A nanobody against a DUF4440 protein, mutant by mutant

The target was a DUF4440 domain-containing protein from Pseudomonadota, or possibly one domain of it. Its binding site spanned helices, strands and loops, and mixed hydrophobic, polar and charged residues.

Target sequence: MALEEELYDIEQGFWLDGKEHFLNHVDARCLLAFPQAGEMHGMHSREEVAATATNANRWRDLRMGNRLFLNSGDDFAIISYRADVTRADGEPYAALISSAYVRRPDGWKLALHQHSPI

Starting nanobody: EVQLVESGGGLVQPGGSLRLSCAASGFTFSSNWMSWVRQAPGKGLEWIGRILFPPYLDYNPSLKSLVTISRDNSKNTLYLQMNSLRAEDTATYYCAREKASDDDTDDFLELIEYWGQGTTVTVSS

Predicted complex (target, then binder):
Amino acid sequence: MALEEELYDIEQGFWLDGKEHFLNHVDARCLLAFPQAGEMHGMHSREEVAATATNANRWRDLRMGNRLFLNSGDDFAIISYRADVTRADGEPYAALISSAYVRRPDGWKLALHQHSPI
Amino acid sequence: EVQLVESGGGLVQPGGSLRLSCAASGFTFSSNWMSWVRQAPGKGLEWIGRILFPPYLDYNPSLKSLVTISRDNSKNTLYLQMNSLRAEDTATYYCAREKASDDDTDDFLELIEYWGQGTTVTVSS
């Protein structure tokens, strides 16, 4: 499986799967960047990032468009795409997403996740 | 010990606005989903909405034009802004904290583990 396809499969899980996906695929520490300045902008532990999955991972109708991929060396990659989803309350949400991945002995792990709402 | 204390209720005229506050203590506020729920006299509980941080924010579709939920993690405070109030918005309003659960449910009231004592809002001429 090509690395790009593998990373987009992992990325889909952050929208559609539960807390266990986050615990398996987020690095020990991860940078978050969201449009509202707040306590979630910054460095967070795997456990803190996984907490966003509790009851919130009922995103529906996910579409990942305009998929881009950047690979640097053997252990670092970035993906970027447009996400269109439906929130748990039925409202649409769209954003440009950037996610950085680092390679660890047990696989690729999310190290940065950024939302730029459209 | 988890404590949730609502304030800001009172008498307001129809068409008016009111901001409710909920002071939280006894837990890591910023890491928990928080909800607002109301109960009109003689009626059942009505879930208003919940917030972790945008875009992790959900509203009851029938109330979303009336309300805005926000939080200030530096003050451990949850807010409910209500506008264009009507007589039917007369209720006791409760601050609530959700359980730490991965349950997938359409009934957001089932997620609530801790409740405040409530603050009463009366919309009347």
């Amino acid at each position: 499986m090509a690395l790009e396809e593998e990373l987009y499969d992992i990325e889909q899980g952050f929208w559609l799967d539960g807390k266990e996906h986050f615990l398996n695929h987020v690095d020990a520490r991860c940078l978050l960047a969201f449009p509202q300045a707040g306590e979630m902008h910054g460095m967070h532990s795997r456990e803190e990032v996984a907490a966003t999955a509790t009851n919130a991972n009922r995103w529906r109708d996910l579409r990942m468009g305009n998929r881009l991929f950047l690979n640097s060396g053997d252990d670092f990659a970035i993906i970027s795409y447009r996400a269109d989803v439906t929130r748990a309350d039925g409202e649409p949400y769209a954003a440009l997403i950037s996610s950085a991945y680092v390679r660890r002995p047990d696989g690729w792990k999310l190290a940065l996740h950024q939302h730029s709402p459209i | 010990e988890v404590q949730l204390v609502e304030s800001g209720g009172g008498l307001v005229q129809p068409g008016g606005s009111l901001r409710l506050s909920c002071a939280a203590s006894g837990f890591t506020f910023s890491s928990n989903w928080m909800s607002w729920v109301r109960q009109a006299p003689g009626k059942g509980l009505e879930w208003i909405g919940r917030i972790l941080f945008p875009p992790y924010l959900d509203y009851n579709p029938s109330l979303k034009s009336l309300v805005t939920i926000s939080r200030d993690n530096s003050k451990n405070t949850l807010y409910l802004q209500m506008n264009s109030l009507r007589a039917e918005d007369t209720a006791t309003y409760y601050c609530a904290r959700e359980k730490a659960s991965d349950d997938d449910t359409d009934d957001f009231l089932e997620l609530i583990e801790y409740w405040g004592q409530g603050t009463t809002v009366t919309v009347s001429s």

All structures and outcomes were computed rather than measured, with each mutant judged by how a predictive model rated its interface. Numbering is sequential along each chain and follows no antibody scheme. Each mutant was made from and compared with the reference, the best design so far.

The mutant S31L/P54G/S101Q/T105W was superior by the score and became the reference. In CDR1, Leu31 rested against target Glu48, where serine had made no steady contact. In CDR2, Gly54 gave up proline's packing with target Gln36. In CDR3, Gln101 had no lasting partner, and Trp105 only grazed the target, losing a backbone hydrogen bond to its Arg58. The binder's unchanged Asp102 lost its bond to target Lys19 but gained contacts with target Thr54 and Asn55. No single replacement could be credited.

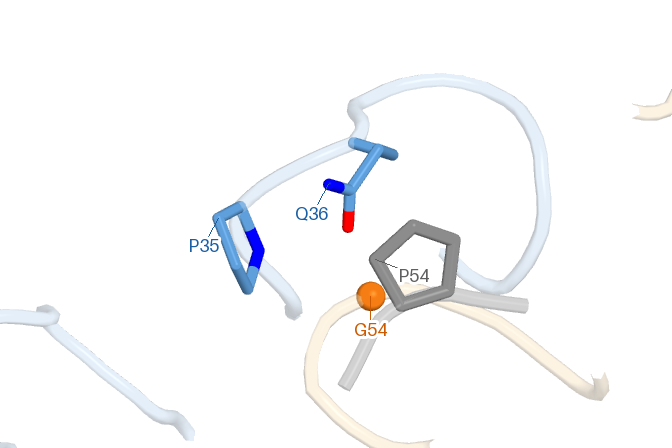
P54G beside target Pro35 and Gln36, with the old side chain gray, the new residue orange and the target's residues blue. The close-ups each come from a single predicted structure, whose polar contacts are dashed; the description keeps to bonds found in a majority of the models.

With D58V/D103Q, predicted affinity decreased sharply. Binder Asp58 had formed a salt bridge with target Arg87 and a hydrogen bond to the backbone of target Asp89, and valine could supply neither. Gln103 merely brushed target Asn55. The nanobody shifted and its Tyr59 lost a backbone bond to target Asp89, suggesting that polar contacts here helped hold it in place.

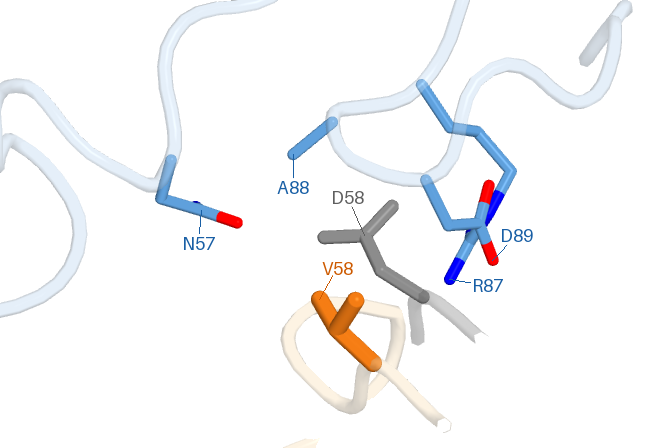
D58V with target Asn57, Arg87, Ala88 and Asp89.

L57I/F108Y left predicted affinity about the same and was not kept. Binder residue 57 bonded to target Arg87 through its backbone, which isoleucine could do as well as leucine. Tyr108 touched target Ala88 more lightly than phenylalanine had, while binder Ile51 gained contact with target Ala37.

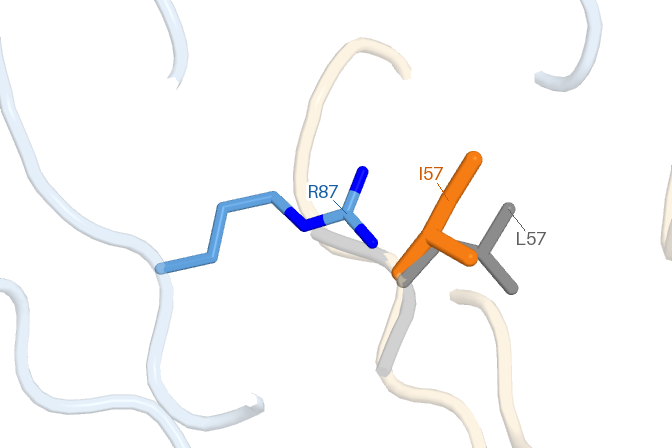
L57I next to target Arg87.

L52F/D58N was predicted to stabilize the complex, and both replacements were carried forward. The larger Phe52 covered target Ala51 as well as Thr52. Asn58 gave up the salt bridge to target Arg87, but hydrogen-bonded to target Asp89 without setting one negative charge beside another. Nearby, binder Phe53 reached target Leu32, and the backbone of binder Pro55 bonded to target Arg87. Broader packing and relief of repulsion could both have contributed.

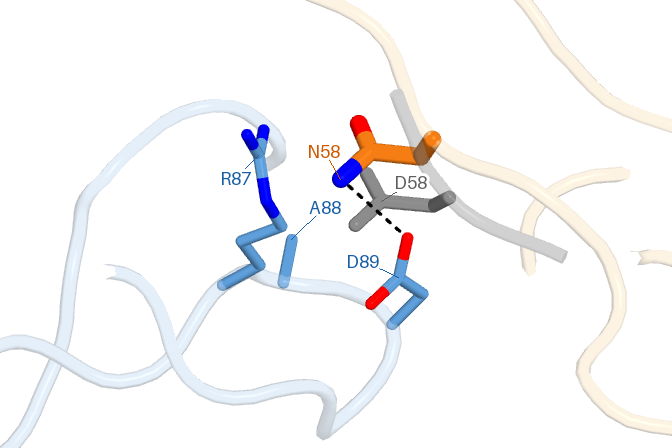
D58N with target Arg87, Ala88 and Asp89.

The calculation rated T28D/L57Y about level with the reference, which stayed as it was. Neither residue at binder position 28 steadily met the target. Tyr57 kept the backbone bond to target Arg87 and added side-chain packing and hydrogen bonding there, yet the extra contacts brought this mutant no net gain.

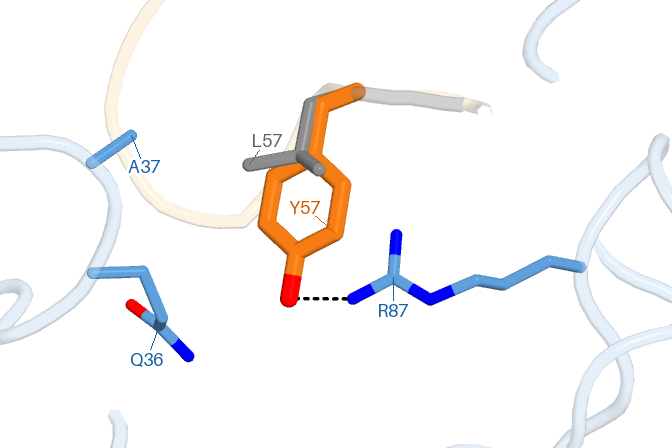
L57Y near target Gln36, Ala37 and Arg87.

L31H/F53S was expected to be a much weaker binder. His31 still lay against target Glu48. Binder Phe53, however, had nestled among target Leu32, Phe34, Met40 and Thr52, and the small, polar serine reached only Met40. Uncovering this largely hydrophobic patch was the likelier cause.

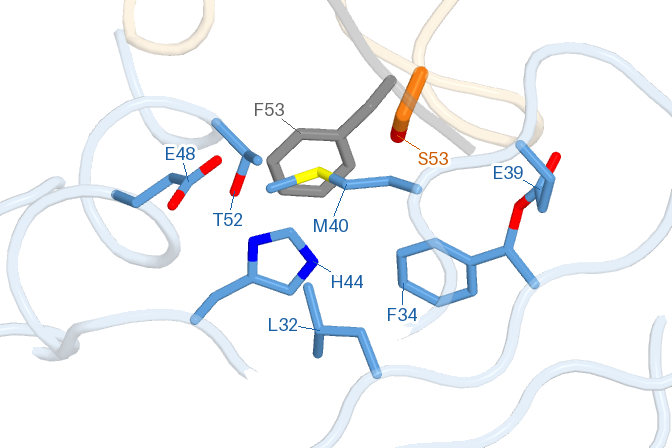
F53S among target residues including Leu32, Phe34, Met40 and Thr52.

F52I/N58P/D102N/W105M was strongly disfavored by the calculation. It could not be placed reliably on the target, so only the old contacts offered clues. In the reference, Phe52 lay on target Ala51 and Thr52, Asn58 bonded to target Asp89, and Asp102 and Trp105 both bonded to the target backbone at Asn55. Proline and methionine lack the hydrogen-bond donors of the residues they replaced, but the loss could not be assigned to any one change.

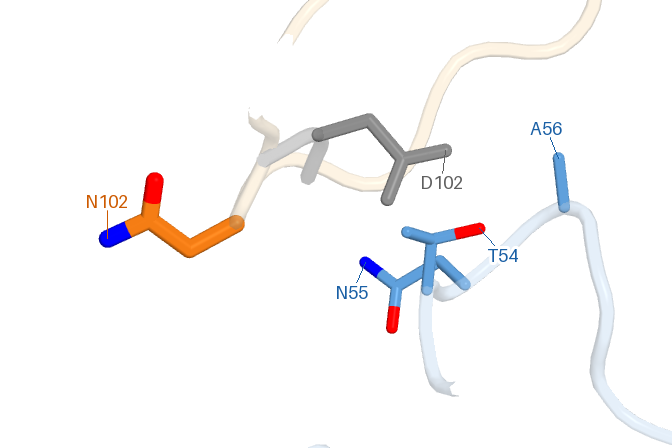
D102N laid onto the earlier design's pose, with target Thr54, Asn55 and Ala56.

W33L/D102G was far inferior by the score, and its binding position was also uncertain. Binder Trp33 had hydrogen-bonded to the backbone of target Thr52 and leaned on target Asn57, while binder Asp102 had bonded to the backbone of target Asn55 and Ala56. Neither leucine nor glycine has a polar side chain, so both grips may have been lost.

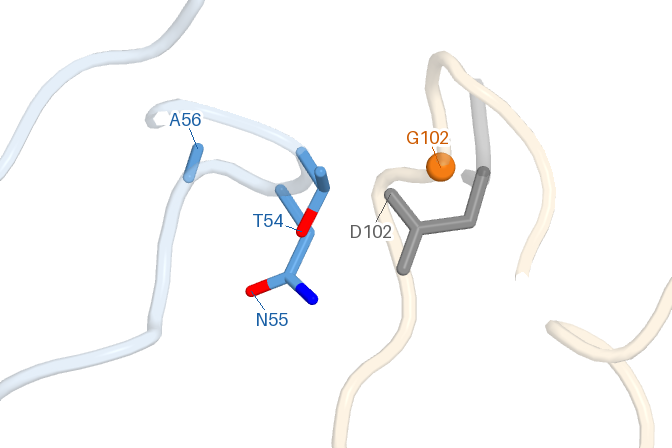
D102G beside target Thr54, Asn55 and Ala56.

W33Y/P55I was predicted to destabilize the complex greatly. Tyr33 kept the bond to target Thr52 and added one to target Asn57. Ile55 retained target Phe34 and His115 but traded Tyr93 for Pro35, and binder Arg50 lost its bond to the backbone of target Ala56. These modest changes did not explain so large a drop, although proline's rigid ring may have helped shape CDR2.

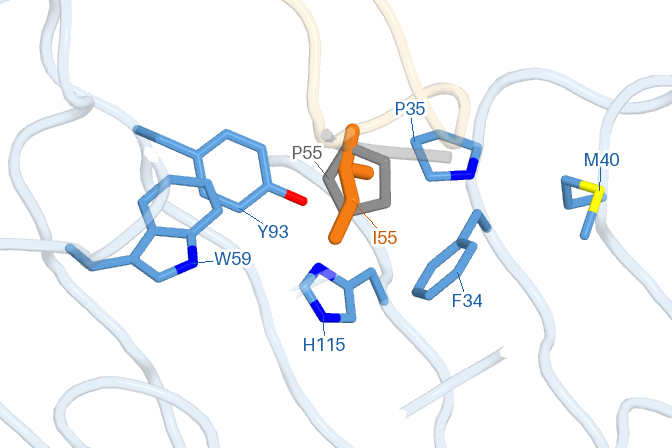
P55I with target residues including Phe34, Pro35, Tyr93 and His115.

For N58D/W105S, predicted affinity fell steeply. Asp58 put a negative charge back beside target Asp89 and lost the hydrogen bond to it. Ser105 gave up tryptophan's bond to target Asn55 and its packing over Asn55 and Ala56. Binder Asp102 also lost its bonds to those residues, hinting that the large indole supported its neighbor's hold on the loop.

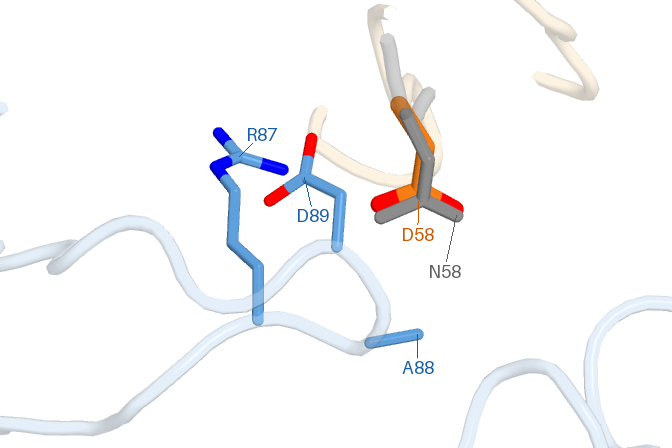
N58D beside target Arg87, Ala88 and Asp89.

The calculation heavily disfavored R50V/F53L. No dependable arrangement of the complex emerged. Valine could not reproduce the hydrogen bond from binder Arg50 to the backbone of target Ala56, and leucine offered less surface than Phe53 to the patch around target Phe34. Either loss might have mattered.

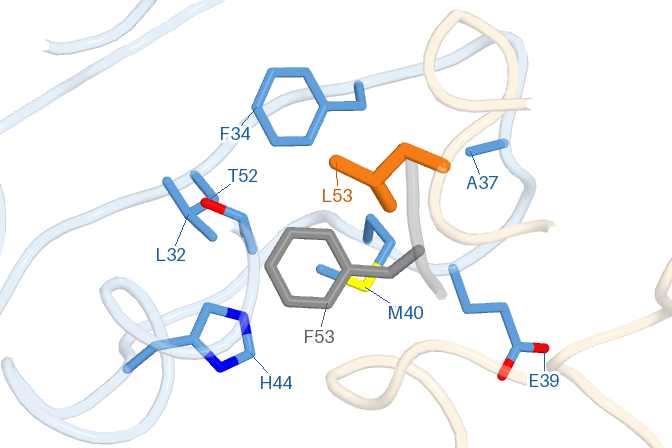
F53L among target residues including Leu32, Phe34, Met40 and Thr52.

G54P/W105T, which restored two starting residues, was inferior by the score. Pro54 regained its packing with target Gln36, but Thr105 scarcely reached target Ala56. As in the preceding Ser105 mutant, binder Asp102 lost its bonds to target Asn55 and Ala56, reinforcing the idea that it worked together with Trp105.

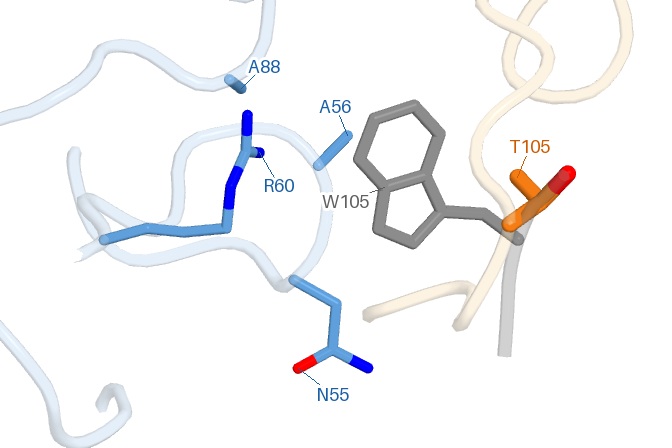
W105T with target Asn55, Ala56, Arg60 and Ala88.

P55L/L57H/Y59H/W105I was expected to be a weaker binder. Leu55 and His59 preserved their predecessors' contacts, whereas His57 lay against target Arg87 without the backbone bond. Ile105 found no steady partner, suggesting that hydrophobicity alone could not replace tryptophan's reach and hydrogen-bond donor. Binder Asn58 also lost its bond to target Asp89, so the cost may have been spread across the interface.

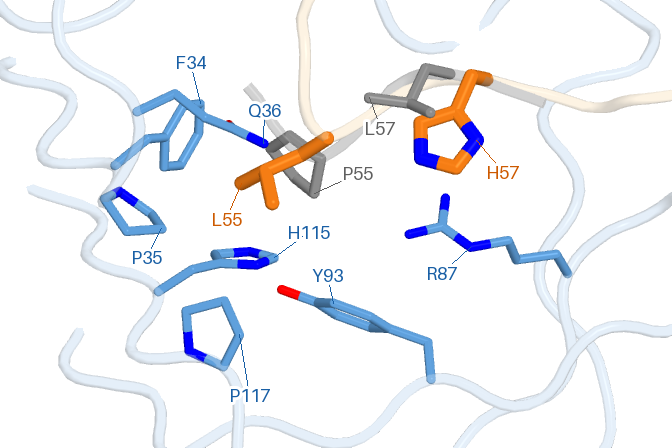
P55L and L57H with target residues including Phe34, Arg87, Tyr93 and His115.

Predicted affinity decreased with L31N/D102L. Asn31 lost leucine's packing against target Glu48. Leu102 only skimmed target Asn55, where aspartate had made a network of hydrogen bonds. A carboxylate can accept bonds from exposed backbone NH groups, which plausibly suited this target loop better than a hydrocarbon did.

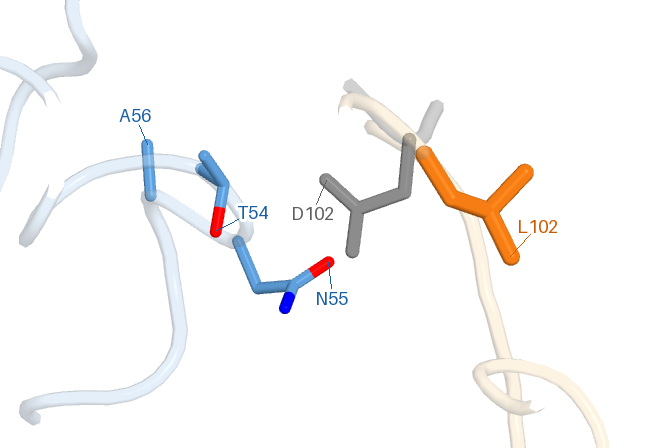
D102L near target Thr54, Asn55 and Ala56.

F52L/N58D/W105S/F108Y was disfavored by the calculation. Leu52 no longer covered target Ala51, Asp58 again faced the like charge of target Asp89, Ser105 had no regular contact, and Tyr108 only brushed target Ala56 and Ala88. The nanobody also shifted on the target. The penalty was smaller than for N58D/W105S alone, a difference the contacts did not clearly explain.

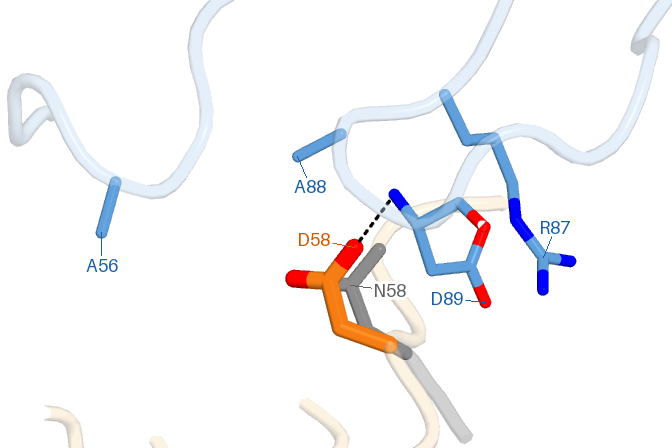
N58D with target Ala56, Arg87, Ala88 and Asp89.

F53Y/G54I/W105S/F108Y was predicted to destabilize the complex severely. Its placement was too uncertain for new contacts to be read. Tyr53 may have brought a hydroxyl into the hydrophobic patch around target Phe34, and Ile54 may have crowded a spot where glycine fitted. Trp105's hold on target Asn55 and Phe108's packing on target Ala88 and Asp89 were also at stake.

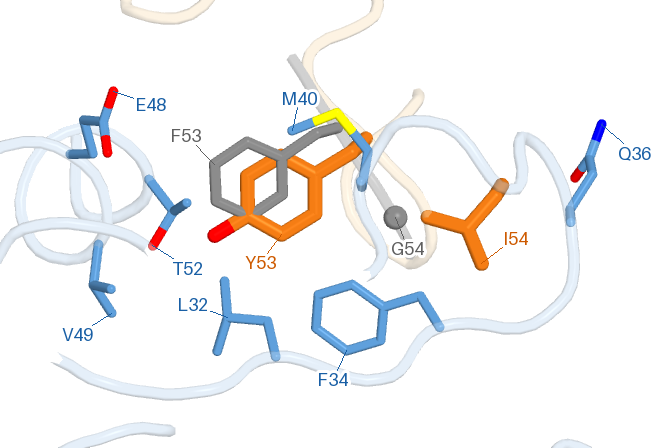
F53Y and G54I with target residues including Leu32, Phe34, Gln36 and Met40.

N32Y/L57Y was expected to be a stronger binder and became the reference. Tyr57 again added packing and a hydrogen bond to target Arg87, whose flat guanidinium group suits an aromatic, polar partner. Binder position 32 had no steady target contact before or after. Since T28D/L57Y had been neutral, Tyr32 may have helped indirectly, or Asp28 may have masked a benefit of Tyr57.

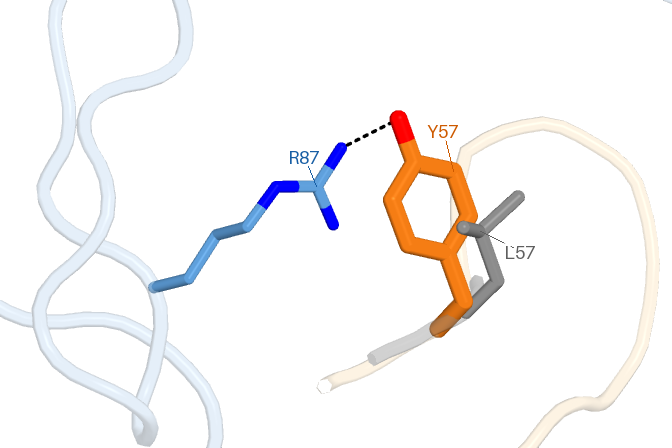
L57Y beside target Arg87.

F53M/Y59F was inferior by the score and was set aside. Phe59 kept the backbone bond to target Asp89, which needed no hydroxyl. Met53 held on to target Leu32 and Phe34 but lost Met40 and Thr52, suggesting that a flexible chain covered this patch less well than a phenyl ring.

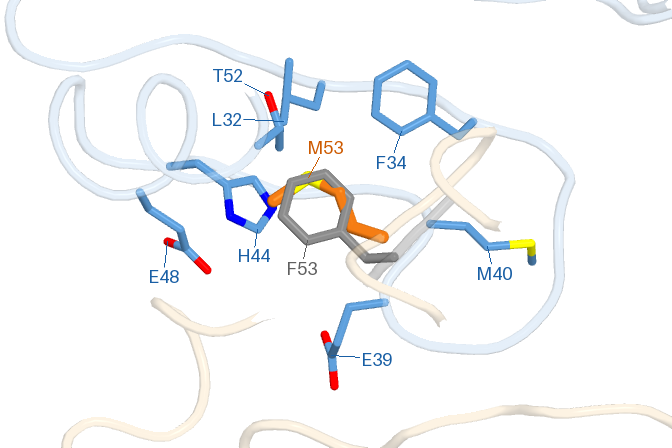
F53M among target residues including Leu32, Phe34, Met40 and Thr52.

The best design overall therefore carried S31L/N32Y/L52F/P54G/L57Y/D58N/S101Q/T105W. It was far superior to the starting nanobody by the score, and its interface was predicted with confidence.

Final nanobody: EVQLVESGGGLVQPGGSLRLSCAASGFTFSLYWMSWVRQAPGKGLEWIGRIFFGPYYNYNPSLKSLVTISRDNSKNTLYLQMNSLRAEDTATYYCAREKAQDDDWDDFLELIEYWGQGTTVTVSS

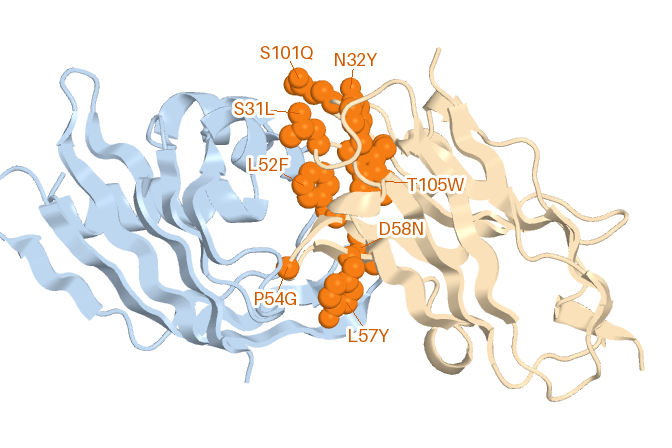
The final complex, with the target pale blue, the binder pale orange and side chains that differ from the start as orange spheres.

The predictions favored a binder whose CDR2 laid rings across the target's hydrophobic surface: Phe52 on target Ala51 and Thr52, Phe53 on target Leu32, Phe34 and Met40, and Pro55 on target Phe34, Tyr93 and His115. Further along, they favored neutral hydrogen-bonding partners, with Tyr57 at target Arg87, and Asn58 and the backbone of residue 59 at target Asp89. The target stretch from Thr52 to Asn57 was best served by the binder's Trp33, Asp102 and Trp105, which combined broad packing with hydrogen bonds. Binder Leu31 and Phe108 added packing, while binder Tyr56, lying on target Trp59, and binder Lys64, paired with target Glu91, were never varied.

The calculation disfavored mutants that replaced the binder's Trp33, Arg50, Phe53, Pro55 or Asp102, shrank its Trp105, or put an acidic or nonpolar side chain at position 58. Because every mutant combined replacements, each of these preferences remained an inference. Together they pointed toward covering the hydrophobic patch with phenylalanine, satisfying the target's exposed backbone, and keeping negative charge away from its Asp89.